Student: What chemical problem does this site on ClpS, the ATP-dependent Clp protease adapter protein, pose for a binder?

Tutor: It mixes oily and charged groups. Aromatic and aliphatic side chains lie among aspartates, arginines and lysines, so a binder has to cover nonpolar surface while leaving nearby charges with a partner or access to water. The structures and binding effects we discuss are all computational predictions, not experimental measurements.

Student: Here is the target sequence: MTEHGFADVADPVVAPAKEKQKKRENKKQPRYNVILWDDDDHSYDYVIGMMRKLFGHTIDRGFVIARQVDSQGKAICLTTTMEHAELKRDQIHAFGKDRHIDRCKGSMKATIEPAPGE

And here is the starting design, a 91-residue minibinder: GLSKKERRKEMKKKKDKKLIKIMEKLVKIKEILEEEVTKERLEEAIKKLEEYVKELEEMLEEFGPDDQGLIITKEGKEEIIEEYEELVKKL

Modelled complex:
């Protein structure tokens, strides 16, 4: 029976995690949101592709995120641990410009912030 | 006419508009497919999903010759199409 922490090619499992055990620390650690900020220099297909490549989001979820960024000025891409969120922010910053928009000078902006929690 | 820069900006606006229209349809269909629906409604949604995936493929190919972008290149187009084709196969 494989441990189901990471997307292994395994049968659907029925709570095999009973002996991991003392790893409840994830429930107590602060979580961080990776925030993607709007700008006019990146297209919808740029955002959708970035969400798929960096976060593994489905195309439809990437579209919802892109639409939120466009309509609300920002969107949460992922809520995760601090170090993971920092990595994802940096990956967004390194993703590169939208080559189909001449005025585009580089990557989109991302930040991290603590997520609400207990 | 339009300068080269202005033509590229206009083309990108058209591409975005088409993508948004198609994606809104795809999102609505996927939401229907995630609910409990009748068999008749499910079959209708699958047919529409197949139609919209083909539309998306055509749109991505129409705008392909001028891309040098990281994400909207041939690779990005193929990933988008593959995801929806896999969804259709599962249904």
């Amino acid at each position: 029976m494989t441990e189901h922490g990471f997307a292994d090619v395994a049968d659907p499992v029925v709570a095999p995690a009973k002996e991991k055990q003392k790893k409840r620390e994830n429930k107590k650690q602060p979580r961080y949101n990776v925030i993607l900020w709007d700008d006019d220099d990146h297209s919808y297909d740029y955002v959708i592709g970035m969400m798929r490549k960096l976060f593994g989001h489905t195309i439809d979820r990437g579209f919802v995120i892109a639409r939120q960024v466009d309509s609300q000025g920002k969107a949460i891409c992922l809520t995760t641990t601090m170090e993971h969120a920092e990595l994802k922010r940096d990956q967004i910053h390194a993703f590169g410009k939208d080559r189909h928009i001449d005025r585009c000078k580089g990557s989109m902006k991302a930040t991290i912030e603590p997520a609400p929690g207990e | 006419g339009l300068s080269k820069k202005e033509r590229r900006k206009e083309m990108k606006k058209k591409k975005d508009k088409k993508l948004i229209k198609i994606m809104e349809k795809l999102v609505k269909i996927k939401e229907i497919l995630e609910e409990e629906v009748t068999k008749e409604r499910l079959e209708e949604a699958i047919k529409k999903l197949e139609e919209y995936v083909k539309e998306l493929e055509e749109m991505l190919e129409e705008f392909g010759p001028d891309d040098q972008g990281l994400i909207i290149t041939k690779e990005g187009k193929e990933e988008i199409i593959e995801e929806y084709e896999e969804l259709v196969k599962k249904l």

How do they meet?

Tutor: Through the binder's first and third helices. On the first, D16 hydrogen-bonds to the backbone of target Y44, while L19, I20, M23 and V27 line the patch formed by target Y44, I59 and F63. Binder K15, E24 and K30 form salt bridges with target D45, R67 and D60, respectively. On the third helix, E79 pairs with target R52 and I80 rests against target I59. Each round edits the parent, meaning the best design so far.

Student: What happens with K5->I/K12->N, early in the first helix?

Tutor: Predicted binding is essentially unchanged, so the parent stays. Binder K5 has no lasting contact, and isoleucine only grazes target D102. Binder K12 lies against target I101, whereas asparagine meets target H100 and hydrogen-bonds to its backbone. The exchange seems roughly even.

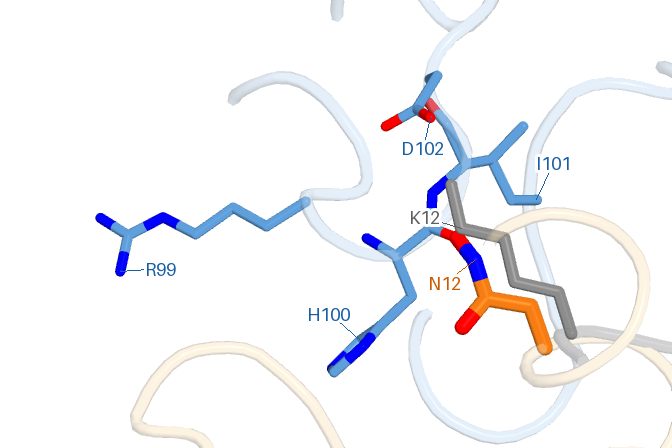
K12->N near target R99, H100, I101 and D102, with the old side chain gray, the new one orange and target residues blue. Each close-up shows one of several predicted models, with close polar atoms joined by dashes; some don't hold up in repeat predictions, and the text doesn't count them.

Student: What about K15->I/I20->Q/E79->I?

Tutor: Computed binding goes down sharply, and the edits are dropped. Binder K15 and E79 give up the charges that pair with target D45 and R52, and polar glutamine replaces I20 against target Y44 and F63. Any of these could hurt, but the variant cannot be placed reliably, so its new contacts are unknown.

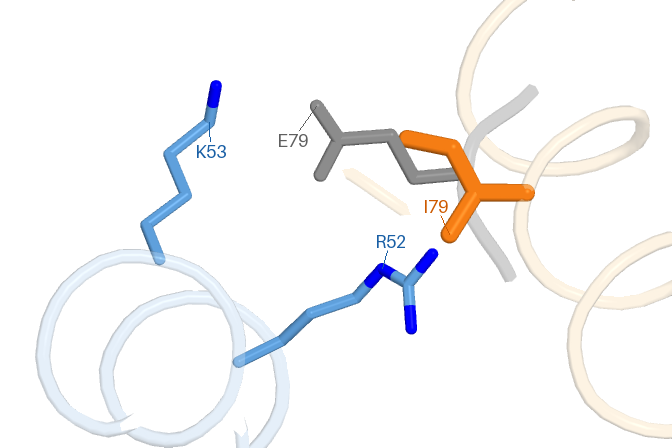
E79->I near target R52 and K53, with the variant laid onto the parent's pose.

Student: How does K9->Q/L19->S/V27->I fare?

Tutor: It ranks far worse and is discarded. Binder K9 has no regular partner here, L19 covers target Y44 and D45, and V27 touches target F63. Serine may be too small and polar to replace leucine, though with combined edits and an uncertain pose that remains a guess.

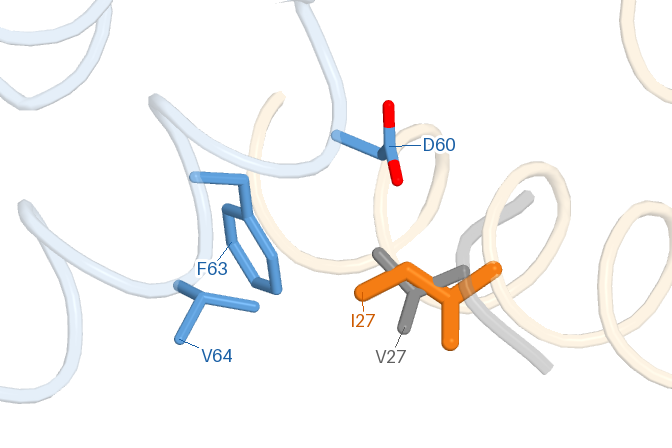
V27->I near target D60, F63 and V64.

Student: And G69->D alone, in the third helix?

Tutor: Predicted binding is much weaker, so glycine stays. Binder G69 has no persistent target contact, and the variant's position is unresolved, so contacts do not explain this. Possibly there is no room for a side chain, or the added negative charge lies too near target D45.

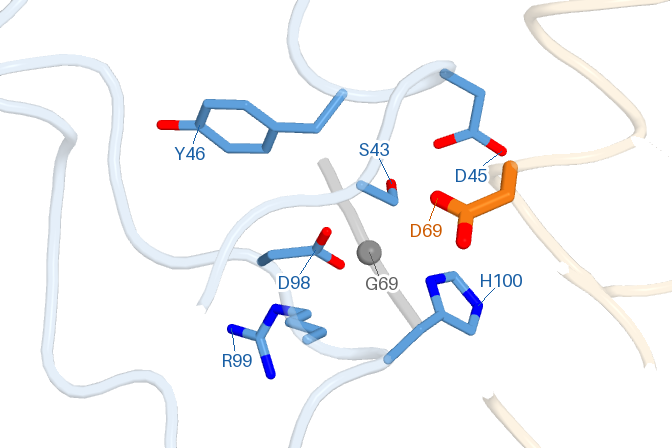
G69->D near target S43, D45, Y46 and H100, with the variant laid onto the parent's pose.

Student: What does K30->H/I71->L do?

Tutor: It is predicted to diminish binding greatly, and we keep the parent. Binder K30 pairs with target D60, a role that the shorter, mostly neutral histidine is poorly suited to. Binder I71 only brushes target D45. No dependable pose emerges, and the effects of the edits cannot be separated.

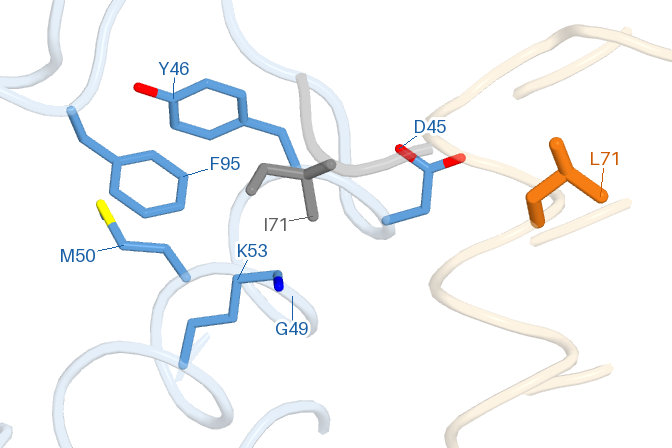
I71->L near target D45, Y46, G49 and F95, with the variant laid onto the parent's pose.

Student: What about K12->M/K15->M/D67->S?

Tutor: Predicted binding is improved, and this becomes the parent. At binder position 12, contact with target I101 becomes lighter. Position 15 trades its salt bridge with target D45 for methionine contact with target H100, while loop position 67 skims that histidine both before and after. Flexible, uncharged side chains may suit this edge, but no individual edit can take the credit.

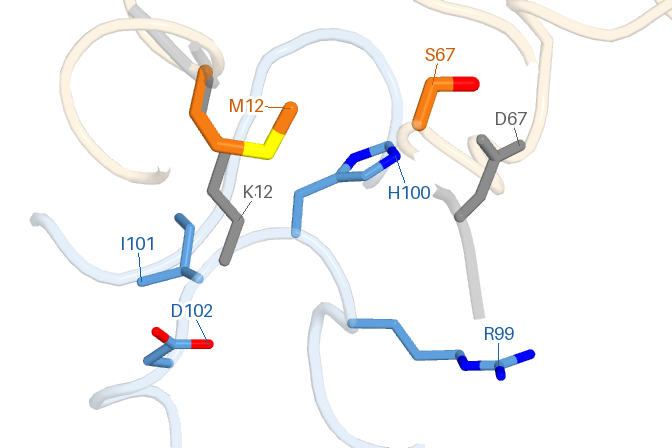
K12->M and D67->S near target R99, H100, I101 and D102.

Student: What happens with K30->I by itself?

Tutor: Predicted binding is reduced, so lysine is retained. The variant's pose is uncertain, but isoleucine cannot make the salt bridge that binder K30 makes with target D60. Since the histidine variant also ranks worse, I infer that a long, positive side chain suits this position.

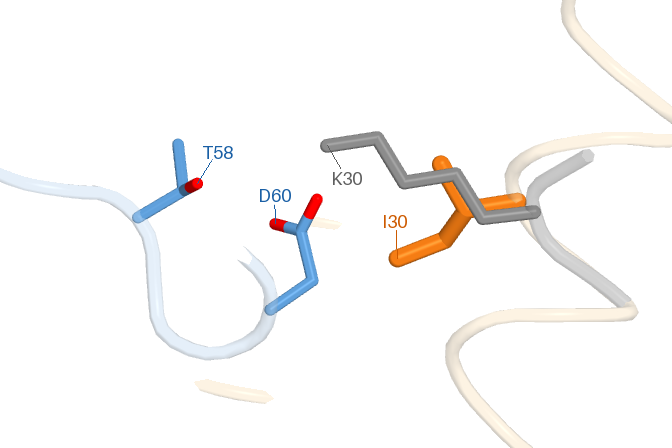
K30->I near target T58 and D60.

Student: And D16->S, in the first helix?

Tutor: Computed binding goes down steeply, and the edit is rejected. Binder D16 nestles against target S43 and Y44 and hydrogen-bonds to the Y44 backbone. A carboxylate is a good acceptor for a backbone NH, and serine may be too short to substitute. That is an inference, as the variant has no trustworthy placement.

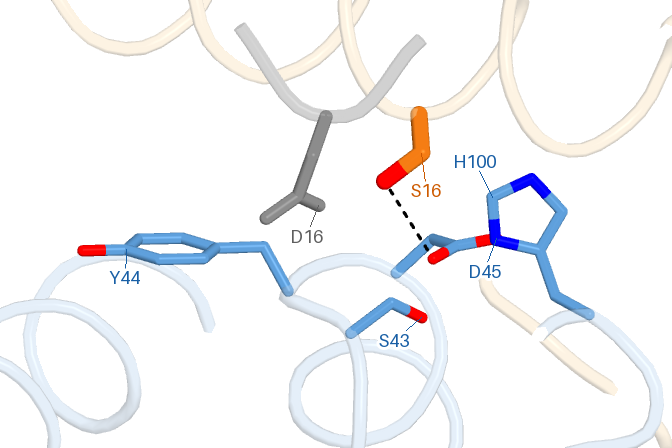
D16->S near target S43, Y44, D45 and H100.

Student: How about L70->K/I80->N/E83->Q, along the third helix?

Tutor: Predicted binding is far weaker, and the parent stands. Binder L70 sits against target G49 and F95, with its backbone hydrogen-bonded to target D45. Binder I80 covers target I59, and E83 bonds to that residue's backbone, near the like charge of target D60. Making the nonpolar side chains polar is a plausible cause, but the new contacts cannot be determined.

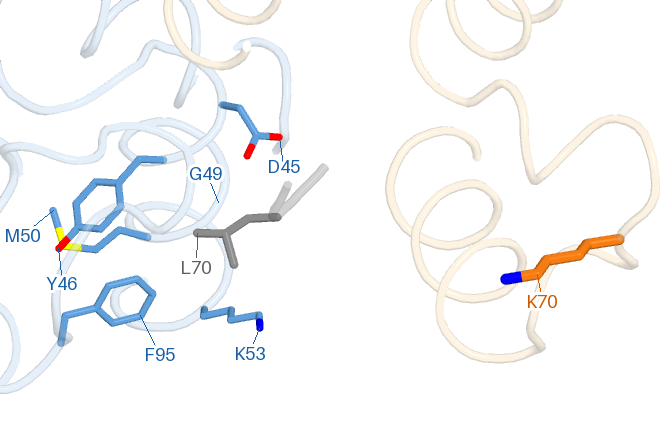
L70->K near target D45, G49, K53 and F95, with the variant laid onto the parent's pose.

Student: What comes of V37->L/T73->I?

Tutor: It is predicted to boost binding substantially, and both edits carry forward. Binder loop position 37 stays out of contact. In the third helix, T73 has no lasting partner, but isoleucine reaches target D45, I48 and I59. Replacing a hydroxyl with hydrocarbon beside the target's isoleucines is the likelier explanation, although it is not isolated. The pose also shifts, bringing binder M12 against target D41 and drawing L70 away from target G49.

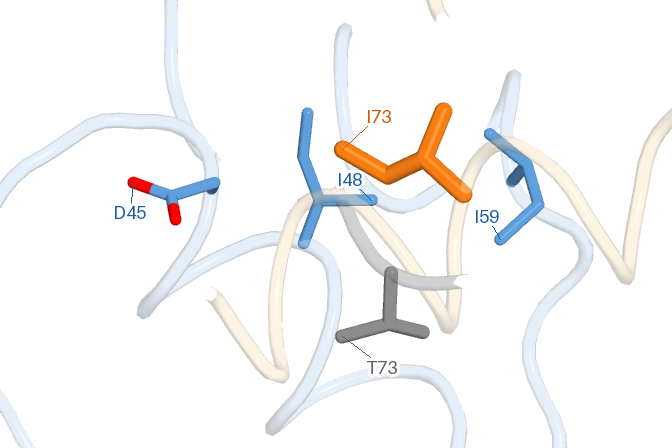
T73->I near target D45, I48 and I59, with the old binder laid onto the new pose.

Student: And L19->V/E24->A?

Tutor: This ranks much worse and is set aside. Where binder L19 covers target Y44 and D45, valine makes only glancing contact with target Y44 and I48. Alanine loses both E24's contact with target F63 and its salt bridge to target R67. The pose moves too, so either shortened side chain, or their combination, could be responsible.

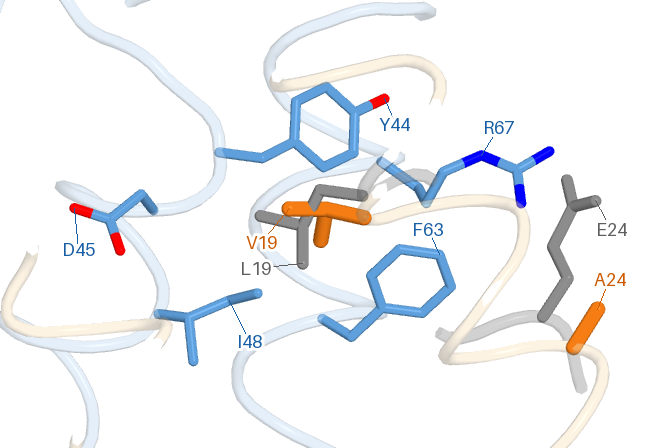
L19->V and E24->A near target Y44, D45, I48, F63 and R67.

Student: What does the charge reversal K77->E do?

Tutor: Predicted binding is stronger, giving a new parent. Binder K77 touches target I59 and forms a salt bridge with target D60, whereas glutamate puts a like charge near D60. Those contacts do not explain the gain. Binder K30 does settle back against target D60, so perhaps the lysines compete for it in the previous design.

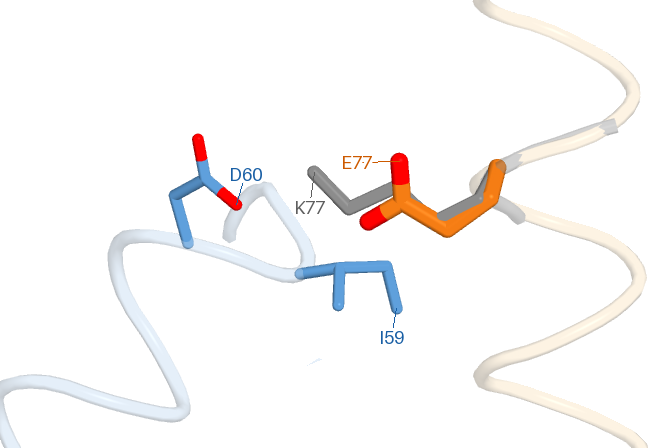
K77->E near target I59 and D60.

Student: What about L19->I/M23->H/E24->R?

Tutor: Predicted binding is heavily reduced, so none is kept. Binder position 19 trades target Y44 for F63 while still touching D45. Histidine at 23 keeps target F63 but loses methionine's contact with I59. Arginine at 24 loses target F63 and R67, which it would tend to repel. Poorer coverage of the oily patch and the reversed charge could both contribute.

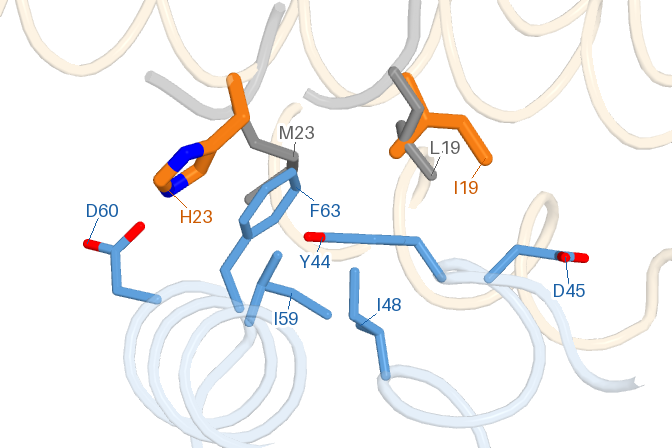
L19->I and M23->H near target Y44, D45, I48, I59, D60 and F63.

Student: How does K21->P/Q68->Y turn out?

Tutor: Computed binding goes up, and both edits join the parent. Binder position 21 contacts nothing either way, though proline can bend a helix. Binder Q68 only grazes target D98, while tyrosine lies against target H100 and I101. Elsewhere, binder R8 gains a hydrogen bond to the backbone of target D41, and M23 reaches target I48. The ring or a subtle repositioning might be what helps.

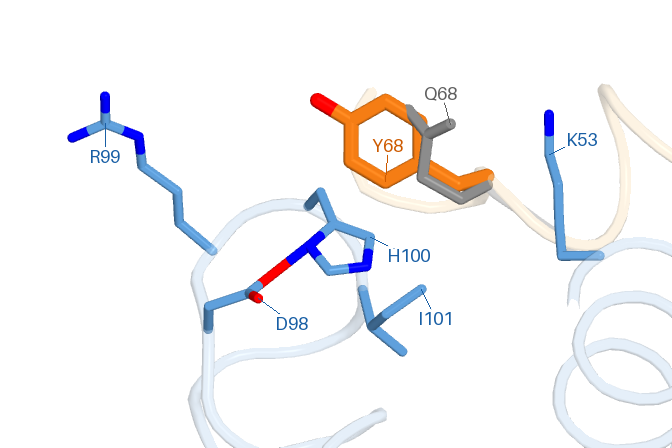
Q68->Y near target K53, D98, R99, H100 and I101.

Student: And R8->F/I73->T?

Tutor: Predicted binding is much weaker, and the parent stays. Binder R8 has a salt bridge and a backbone hydrogen bond to target D41 and touches K105; phenylalanine instead leans on target R103. Threonine at 73 only skims target I48 and I59, where isoleucine fits against D45 and I48. This agrees with I73 being valuable, though both positions change.

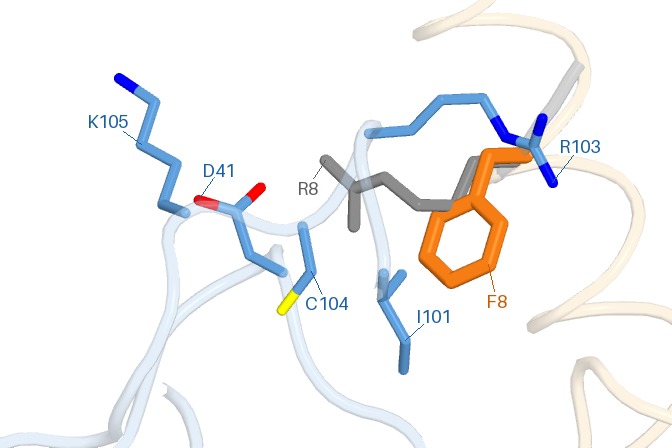
R8->F near target D41, I101, R103, C104 and K105.

Student: What happens with Y68->P?

Tutor: Predicted binding is about the same, so tyrosine remains. Proline gives up the contacts with target H100 and I101 and just brushes D45. Binder R8 loses its bonds to target D41, while S67 gains a hydrogen bond to target D45. The ring therefore looks dispensable, which cautions against crediting it for the earlier gain.

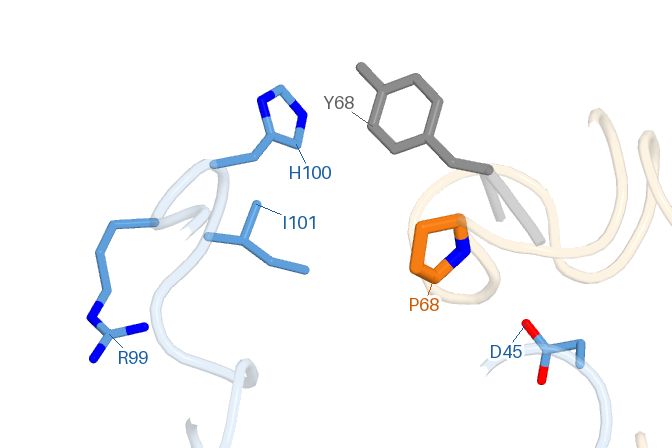
Y68->P near target D45, R99, H100 and I101.

Student: What about R8->Y/D66->K/I73->Y?

Tutor: It is predicted to diminish binding severely and is not adopted. Binder position 8 leaves target D41 for R103, and loop position 66 loses its faint contact with target D102. Tyrosine at 73 touches target D45, I48 and I59 and hydrogen-bonds to D45, but binder K9 and M12 lose contacts with the target's D40–H42 loop. The bulky ring may pry that end away, so added hydrogen bonds need not mean a better fit.

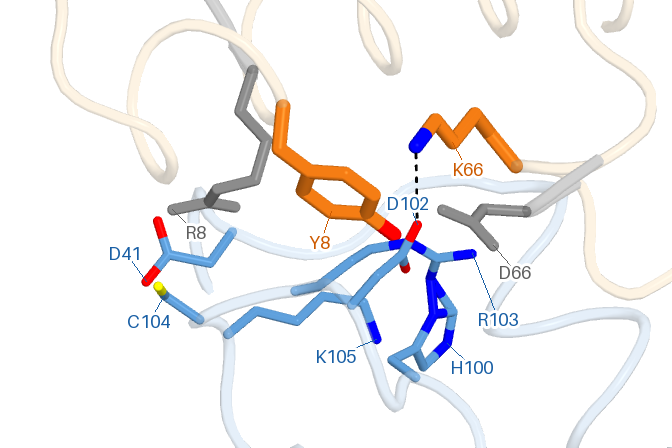
R8->Y and D66->K near target D41, H100, D102, R103, C104 and K105.

Student: And R8->Y/K9->I/L19->V?

Tutor: Predicted binding is effectively unchanged, and the parent is retained. Binder Y8 keeps the hydrogen bond to the backbone of target D41 and touches R103, but lacks the salt bridge. Position 9 loses its salt bridges to target D40 and D41, and V19 only skims target Y44 and I48. This tolerance points to the accompanying edits in the earlier losses with Y8 or V19, including E24->A. Yet binder E24 loses its salt bridge to target R67 here without evident cost, so that bridge alone is an incomplete explanation.

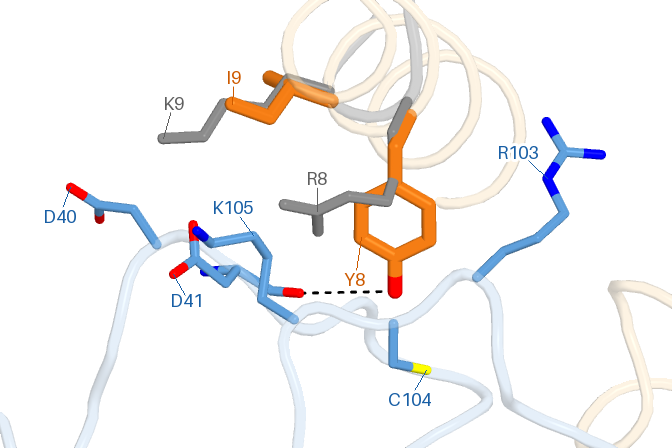
R8->Y and K9->I near target D40, D41, R103, C104 and K105.

Student: Which design is best overall?

Tutor: The current parent, which carries K12->M/K15->M/K21->P/V37->L/D67->S/Q68->Y/T73->I/K77->E. Its predicted binding is far stronger than the starting design's, and its interface is modelled with confidence.

Its sequence is: GLSKKERRKEMMKKMDKKLIPIMEKLVKIKEILEEELTKERLEEAIKKLEEYVKELEEMLEEFGPDSYGLIIIKEGEEEIIEEYEELVKKL

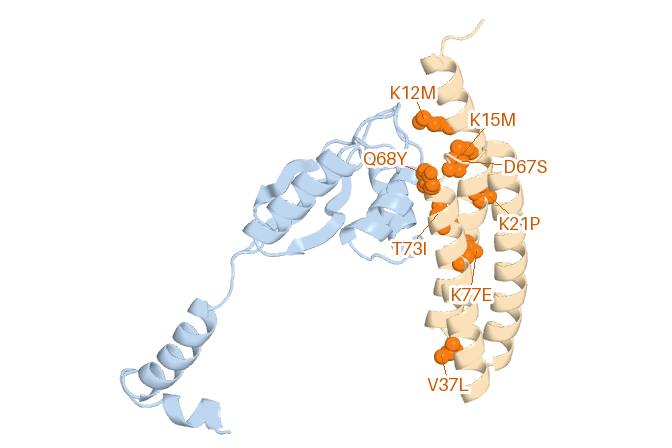
The final complex, with the target pale blue, the binder pale orange and side chains that differ from the start as orange spheres.

Student: So what does this target want from a binder?

Tutor: The predictions favor nonpolar coverage of target Y44, I48, I59 and F63, supplied by binder L19, I20, M23, I73 and I80. Isoleucine looks better suited to position 73 than threonine or tyrosine, although that evidence, like most for this patch, comes from combined edits.

Single edits support aspartate at binder 16 for the target Y44 backbone, lysine at 30 for target D60, glycine at 69, and glutamate over lysine at 77. Binder E24 and E79, facing target R67 and R52, seem worth keeping, with less certainty. Positions 8, 9, 12 and 68 appear more forgiving.

The predictions argue against polar side chains on the oily patch, aspartate at binder 69, and giving up D16 or K30. Salt bridges need judging individually, since those at binder 15 and 77 disappear in rounds where predicted binding improves.